Substitutions in a nanobody directed at a Desulfovibrionaceae monooxygenase

The target is an antibiotic biosynthesis monooxygenase from Desulfovibrionaceae.

Target sequence: MNHYKIRYIWGPQGRLSATAQEIVEAATLDEALACKSSWPVERSFHGDCAWAKNPGTSLYYVEAWEAVAC

Starting nanobody, the binder, numbered sequentially rather than by an antibody scheme: QVQLVESGGGLVQAGGSLRLSCAASESISSFEAMGWFRQAPGPEREFVATIDIDTGTTYYRNSVKGRFTISRDNAKNTVYLQMNNMKPEDTAVYYCAAARPNKDDPYPVFNYWGQGTQVTVSS

All structures and binding outcomes here are computed, and none comes from a measurement.

The first variant carries V109L, at a CDR3 valine that rests against target A20. Predicted affinity falls relative to the starting design, which remains the running best. The variant cannot be placed reliably on the target, possibly because the longer leucine fits this spot poorly.

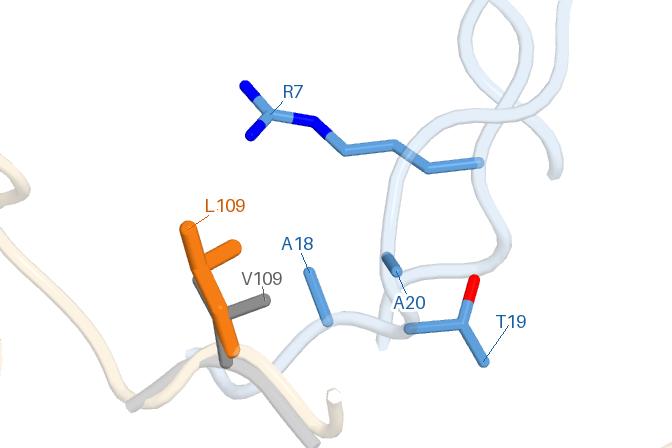
V109L near target A18, T19 and A20, with the old side chain gray, the new one orange and target residues blue. Throughout, dashed lines are the polar contacts of just the one model drawn; the text goes by what most predictions agree on, which may be fewer bonds.

Y107R+V109F+N111G alters CDR3, where Y107 lies against target R7, L16, S17 and A18, V109 meets target A20, and N111 only grazes it. Computed binding goes down, and no dependable binding mode emerges. An arginine beside target R7 could be repelled, but the substitutions cannot be judged separately.

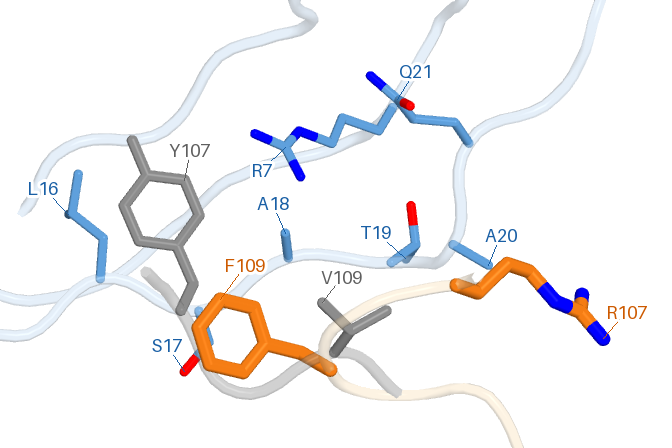
Y107R and V109F, laid onto the earlier design's pose, near target R7, L16, A18 and A20.

F110R replaces a CDR3 phenylalanine that contacts target W10 and S17 and shares a backbone hydrogen bond with target A18. The substitution is predicted to be harmful, leaving the complex uncertain. A flexible, charged side chain is probably a poor replacement for a nonpolar ring against tryptophan.

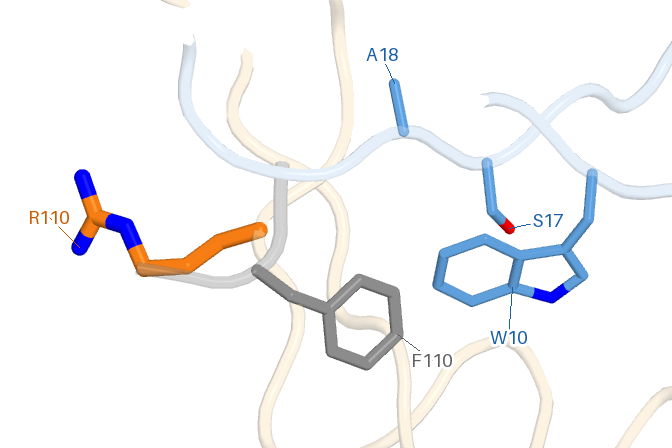
F110R beside target W10, S17 and A18.

In T50K+D52Y+Y107S, the CDR2 residues being replaced are T50, which brushes target W10, and D52, which forms a salt bridge with target R15; the CDR3 tyrosine beside target R7 and L16 changes too. The variant is expected to be a weaker binder. Its position on the target is unresolved, and no single substitution can be blamed.

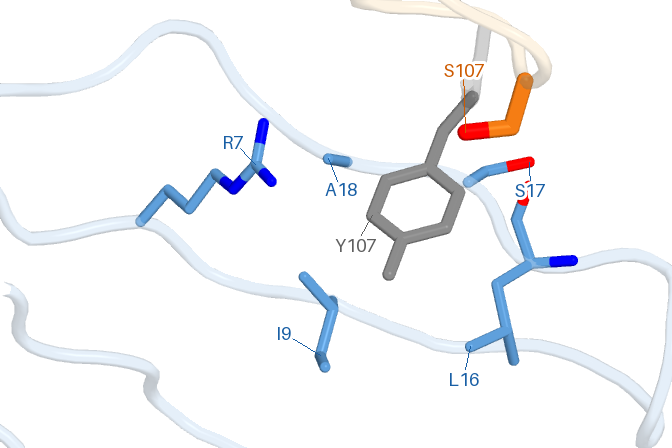
Y107S, laid onto the earlier design's pose, near target R7, L16, S17 and A18.

T50Y enlarges the threonine at the edge of target W10. Predicted binding is reduced, again without a trustworthy model of the complex. The site may have too little room for a long side chain.

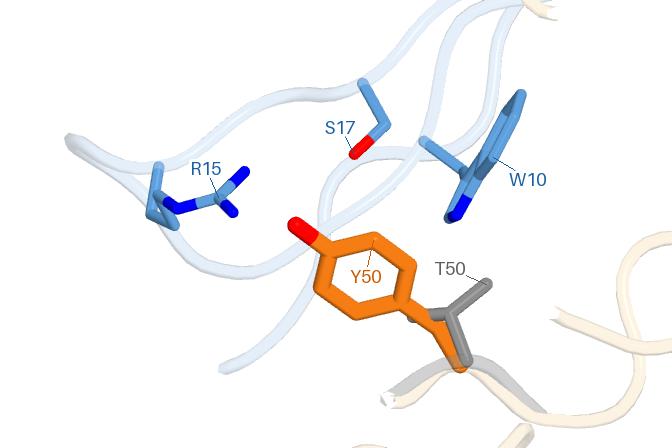
T50Y, laid onto the earlier design's pose, near target W10, R15 and S17.

Y107N removes the ring that spans target R7, L16, S17 and A18. The substitution is predicted to be harmless but offers no gain, so the starting design remains the running best. Asparagine touches only target L16, and the salt bridge from binder D105 to target R7 disappears. The contacts do not explain why these losses are tolerated.

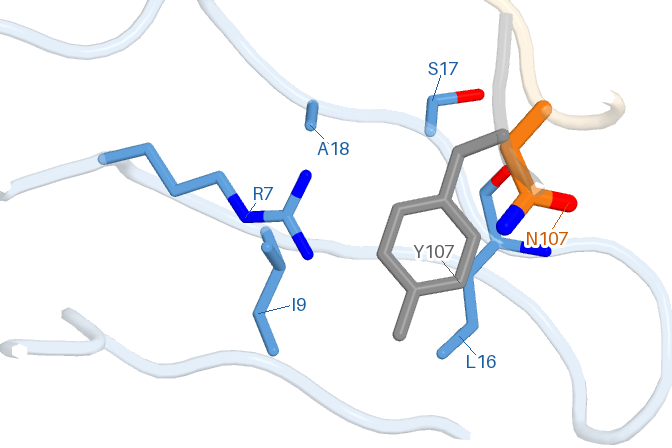
Y107N near target R7, L16, S17 and A18.

D52Y on its own exchanges the aspartate paired with target R15 for a tyrosine. Predicted affinity rises sharply, and the variant becomes the running best. Y52 lies against target R15 and hydrogen bonds to its backbone and to target S17, while binder T50 gains a hydrogen bond to target W10. A ring with a polar tip appears to suit this loop better than a charge. The earlier combination containing D52Y evidently masked its benefit.

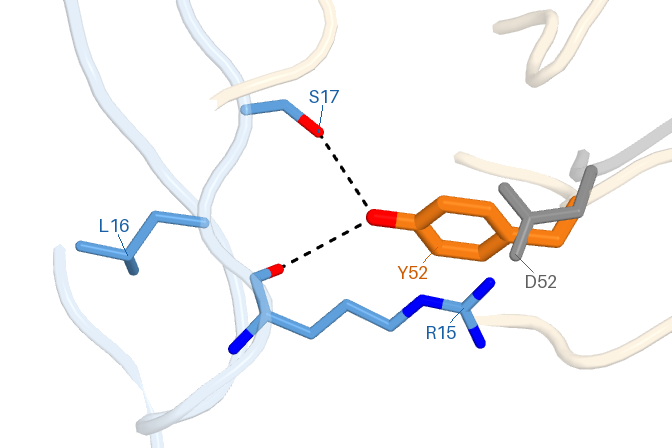
D52Y beside target R15, L16 and S17.

Y52E+K103R+N111A replaces that tyrosine at target R15 and S17, along with two CDR3 residues: K103, which has no persistent target contact, and N111, which skims target A20. Computed binding goes down steeply, with no reliable placement. Losing the tyrosine is a plausible cause, though this variant does not isolate it.

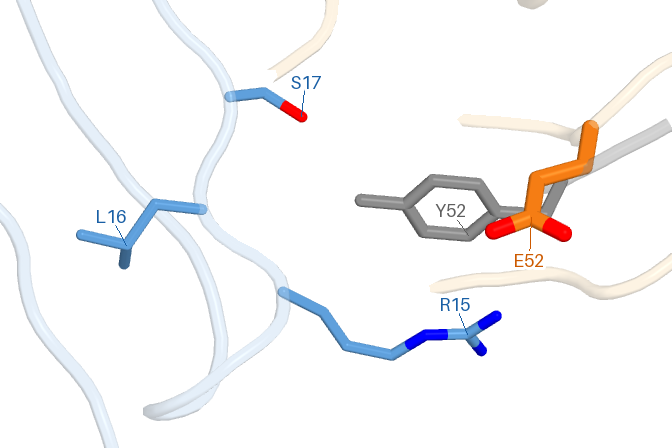
Y52E beside target R15, L16 and S17.

F110Y adds a hydroxyl to the ring that meets target W10 and S17. Predicted binding is greatly reduced, and the complex is poorly defined. Together with the arginine result, this suggests a snug site that resists added length or polarity.

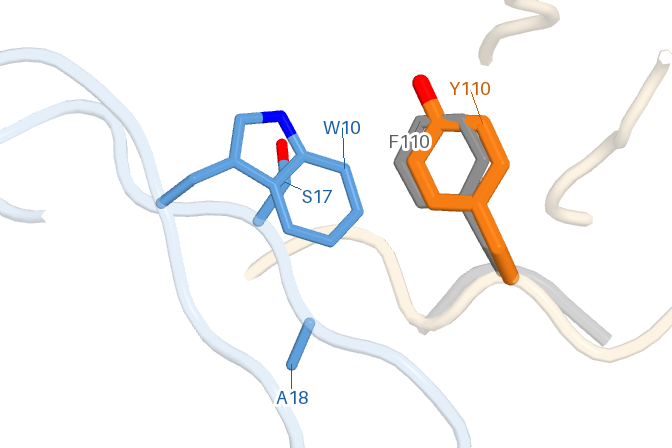
F110Y beside target W10, S17 and A18.

D105S removes the CDR3 carboxylate that forms a salt bridge with target R7. The variant is expected to be a much weaker binder and has no credible docked structure. The lost charge pair may contribute, but Y107N shed the same bridge without penalty, so the aspartate may also help shape the loop.

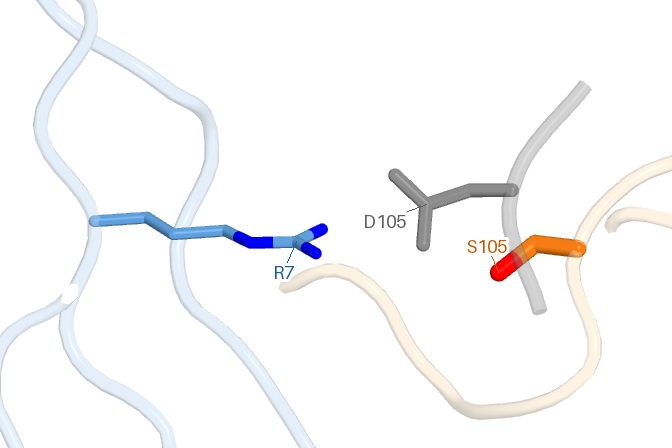
D105S beside target R7.

P108I+V109F+F110I rewrites a CDR3 stretch in which the backbones of P108 and F110 hydrogen bond to target A18, V109 touches target A20, and the F110 ring meets target W10 and S17. Predicted affinity falls a long way, and the binding mode is uncertain. The result fits the sensitivity already seen at binder positions 109 and 110 without singling out either.

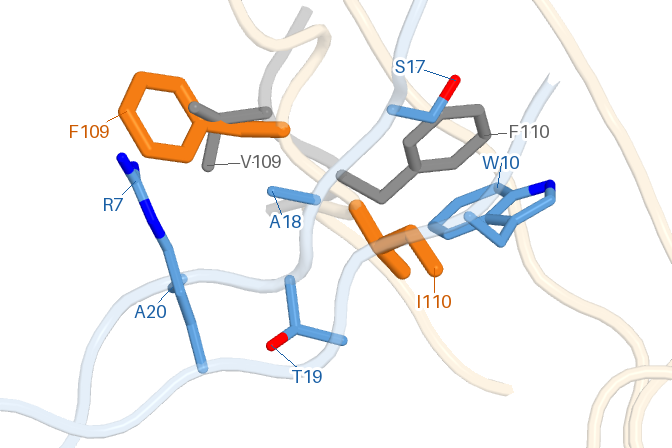
F110I and V109F near target W10, S17, A18 and A20.

Y107W puts a larger ring where tyrosine contacts target R7, L16, S17 and A18. This is predicted to be harmful, so the D52Y design remains the running best. Tryptophan touches the same residues, and the contacts do not account for the decline.

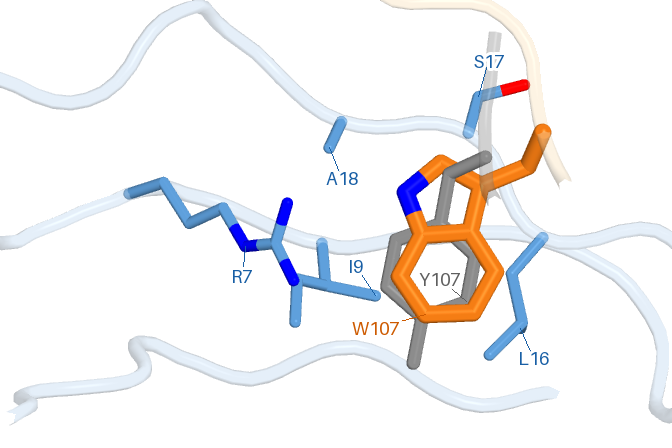
Y107W near target R7, L16, S17 and A18.

Y59L+N102D+P108V changes CDR2 Y59, which touches target P12; CDR3 N102, which has no lasting contact; and P108, whose backbone bonds to target A18. Computed binding goes up substantially, and all three substitutions enter the running best. L59 contacts target G11 and Y61, while D102 stays free of the target. V108 keeps the A18 bond, touches target S17 and adds a backbone hydrogen bond to target L16, plausibly using the amide hydrogen that proline lacks.

Elsewhere, binder E32 and D54 gain salt bridges with target R15, binder Y107 hydrogen bonds to target E66, and binder V109 leaves target A20. The improvement cannot be assigned to any one substitution.

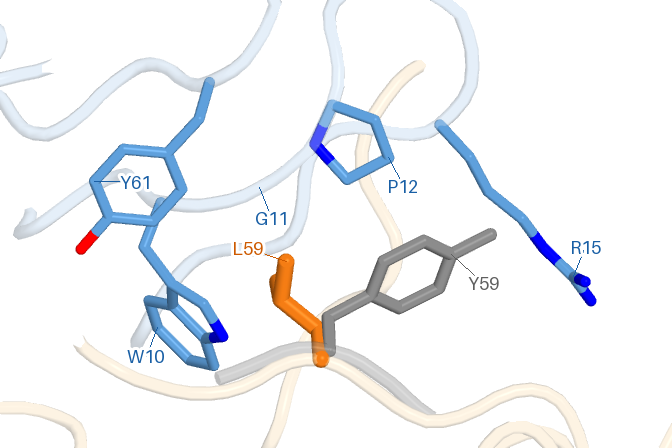
Y59L near target G11, P12 and Y61.

R100K swaps one basic residue for another at a CDR3 position with no stable target contact. Predicted binding is essentially unchanged, and the running best keeps its arginine. Lysine likewise stays off the target, which probably explains the tolerance, although binder L59 loses touch with target Y61.

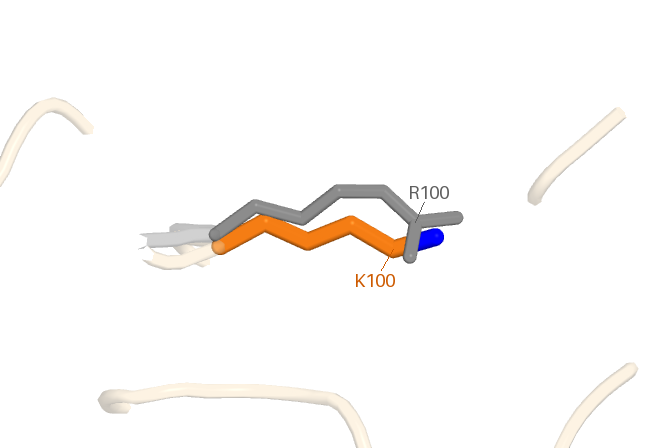
R100K, with no target residue close enough to be drawn.

Y107D replaces a tyrosine that now contacts target R7, I9, L16, A18 and E66 and hydrogen bonds to E66. Predicted affinity falls. D107 forms a salt bridge with target R7, but binder D105 loses its own. One charge pair seems merely to replace another, while the ring's contacts are given up and an acid is brought near target E66.

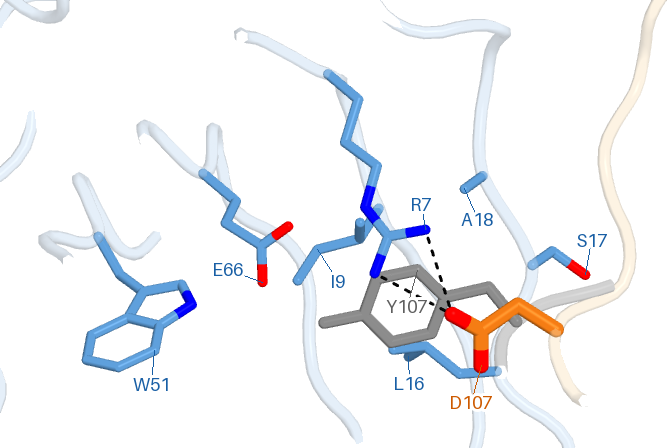
Y107D near target R7, I9, L16, A18 and E66.

D105L places a nonpolar side chain where aspartate pairs with target R7. The variant is expected to be a weaker binder. Leucine finds no steady partner, and the contacts of binder L59 with target Y61 and binder Y107 with target E66 also lapse. As with serine, losing the carboxylate may unsettle more than the salt bridge.

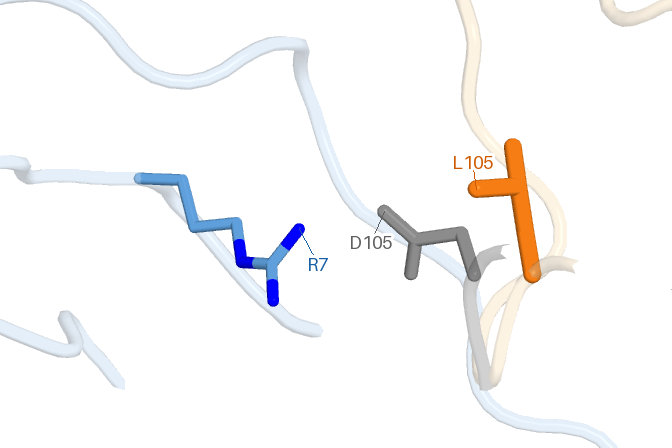
D105L beside target R7.

Y52E, this time alone, replaces the tyrosine that rests on target R15 and bonds to its backbone. Computed binding goes down. Glutamate still touches R15 and forms a salt bridge with it, and binder L59 gains contact with target P12. However, the backbone bond is gone, binder D54 loses its bridge to R15, and binder T50 loses its hydrogen bond to target W10. Like the original aspartate, an acid here seems to support the surrounding contacts less well than tyrosine.

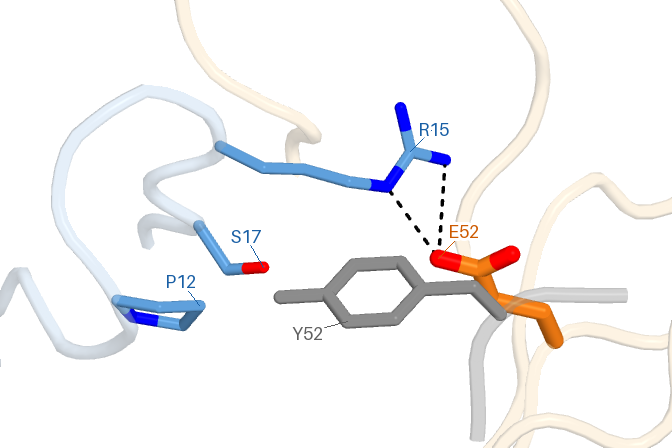
Y52E near target P12, R15 and S17.

L59F introduces a ring where leucine touches target G11 and Y61. The substitution is predicted to be helpful and joins the running best. Phenylalanine keeps those contacts and also reaches target W10 and P12, so its broad face probably covers this largely nonpolar patch more completely.

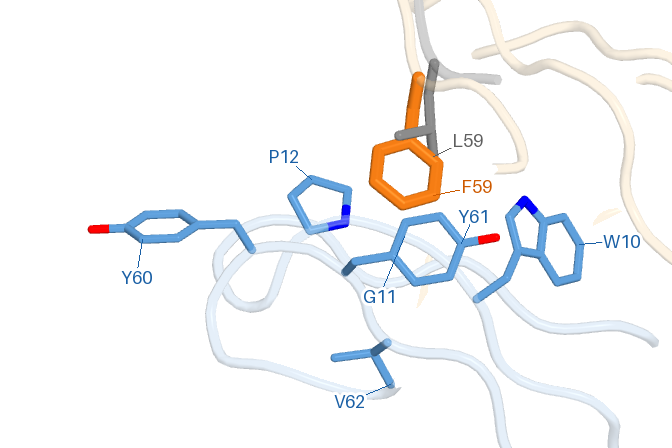
L59F near target W10, G11, P12 and Y61.

The best design overall carries D52Y+Y59F+N102D+P108V. It has a confidently modelled interface and is expected to bind much more strongly than the starting nanobody.

Final sequence: QVQLVESGGGLVQAGGSLRLSCAASESISSFEAMGWFRQAPGPEREFVATIYIDTGTTFYRNSVKGRFTISRDNAKNTVYLQMNNMKPEDTAVYYCAAARPDKDDPYVVFNYWGQGTQVTVSS

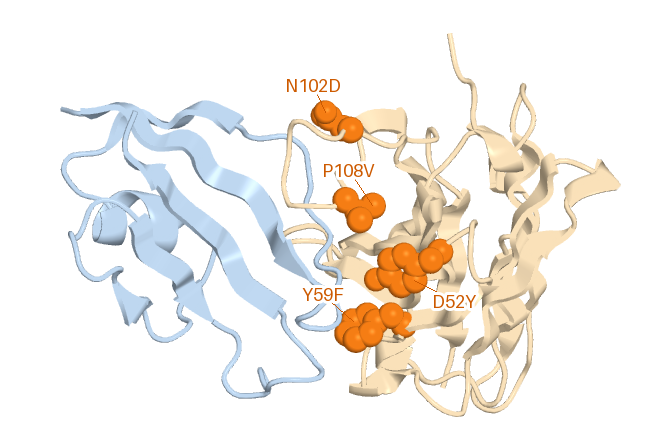
The whole final complex, with the target pale blue, the binder pale orange and side chains that differ from the start as orange spheres.

The predictions favor a binder that surrounds target W10 with nonpolar rings: F110, F59 and the untested framework residues F37 and F47, with a small T50 supplying a hydrogen bond. At target R15 they favor tyrosine at binder position 52, with the acidic partners E32 and D54 nearby. Binder V108 and F110 form backbone bonds along target L16 to A18, although valine was tested only in combination. Near target R7, the predictions favor keeping binder D105 and Y107, though asparagine at 107 was tolerated in the starting design. The framework adds untested salt bridges from binder E44 to target K36 and from binder R61 to target E63.

The binder changes the predictions disfavor are extra bulk at 50 or 109, an acid at 52, serine or leucine at 105, tryptophan or aspartate at 107, and arginine or even tyrosine at 110.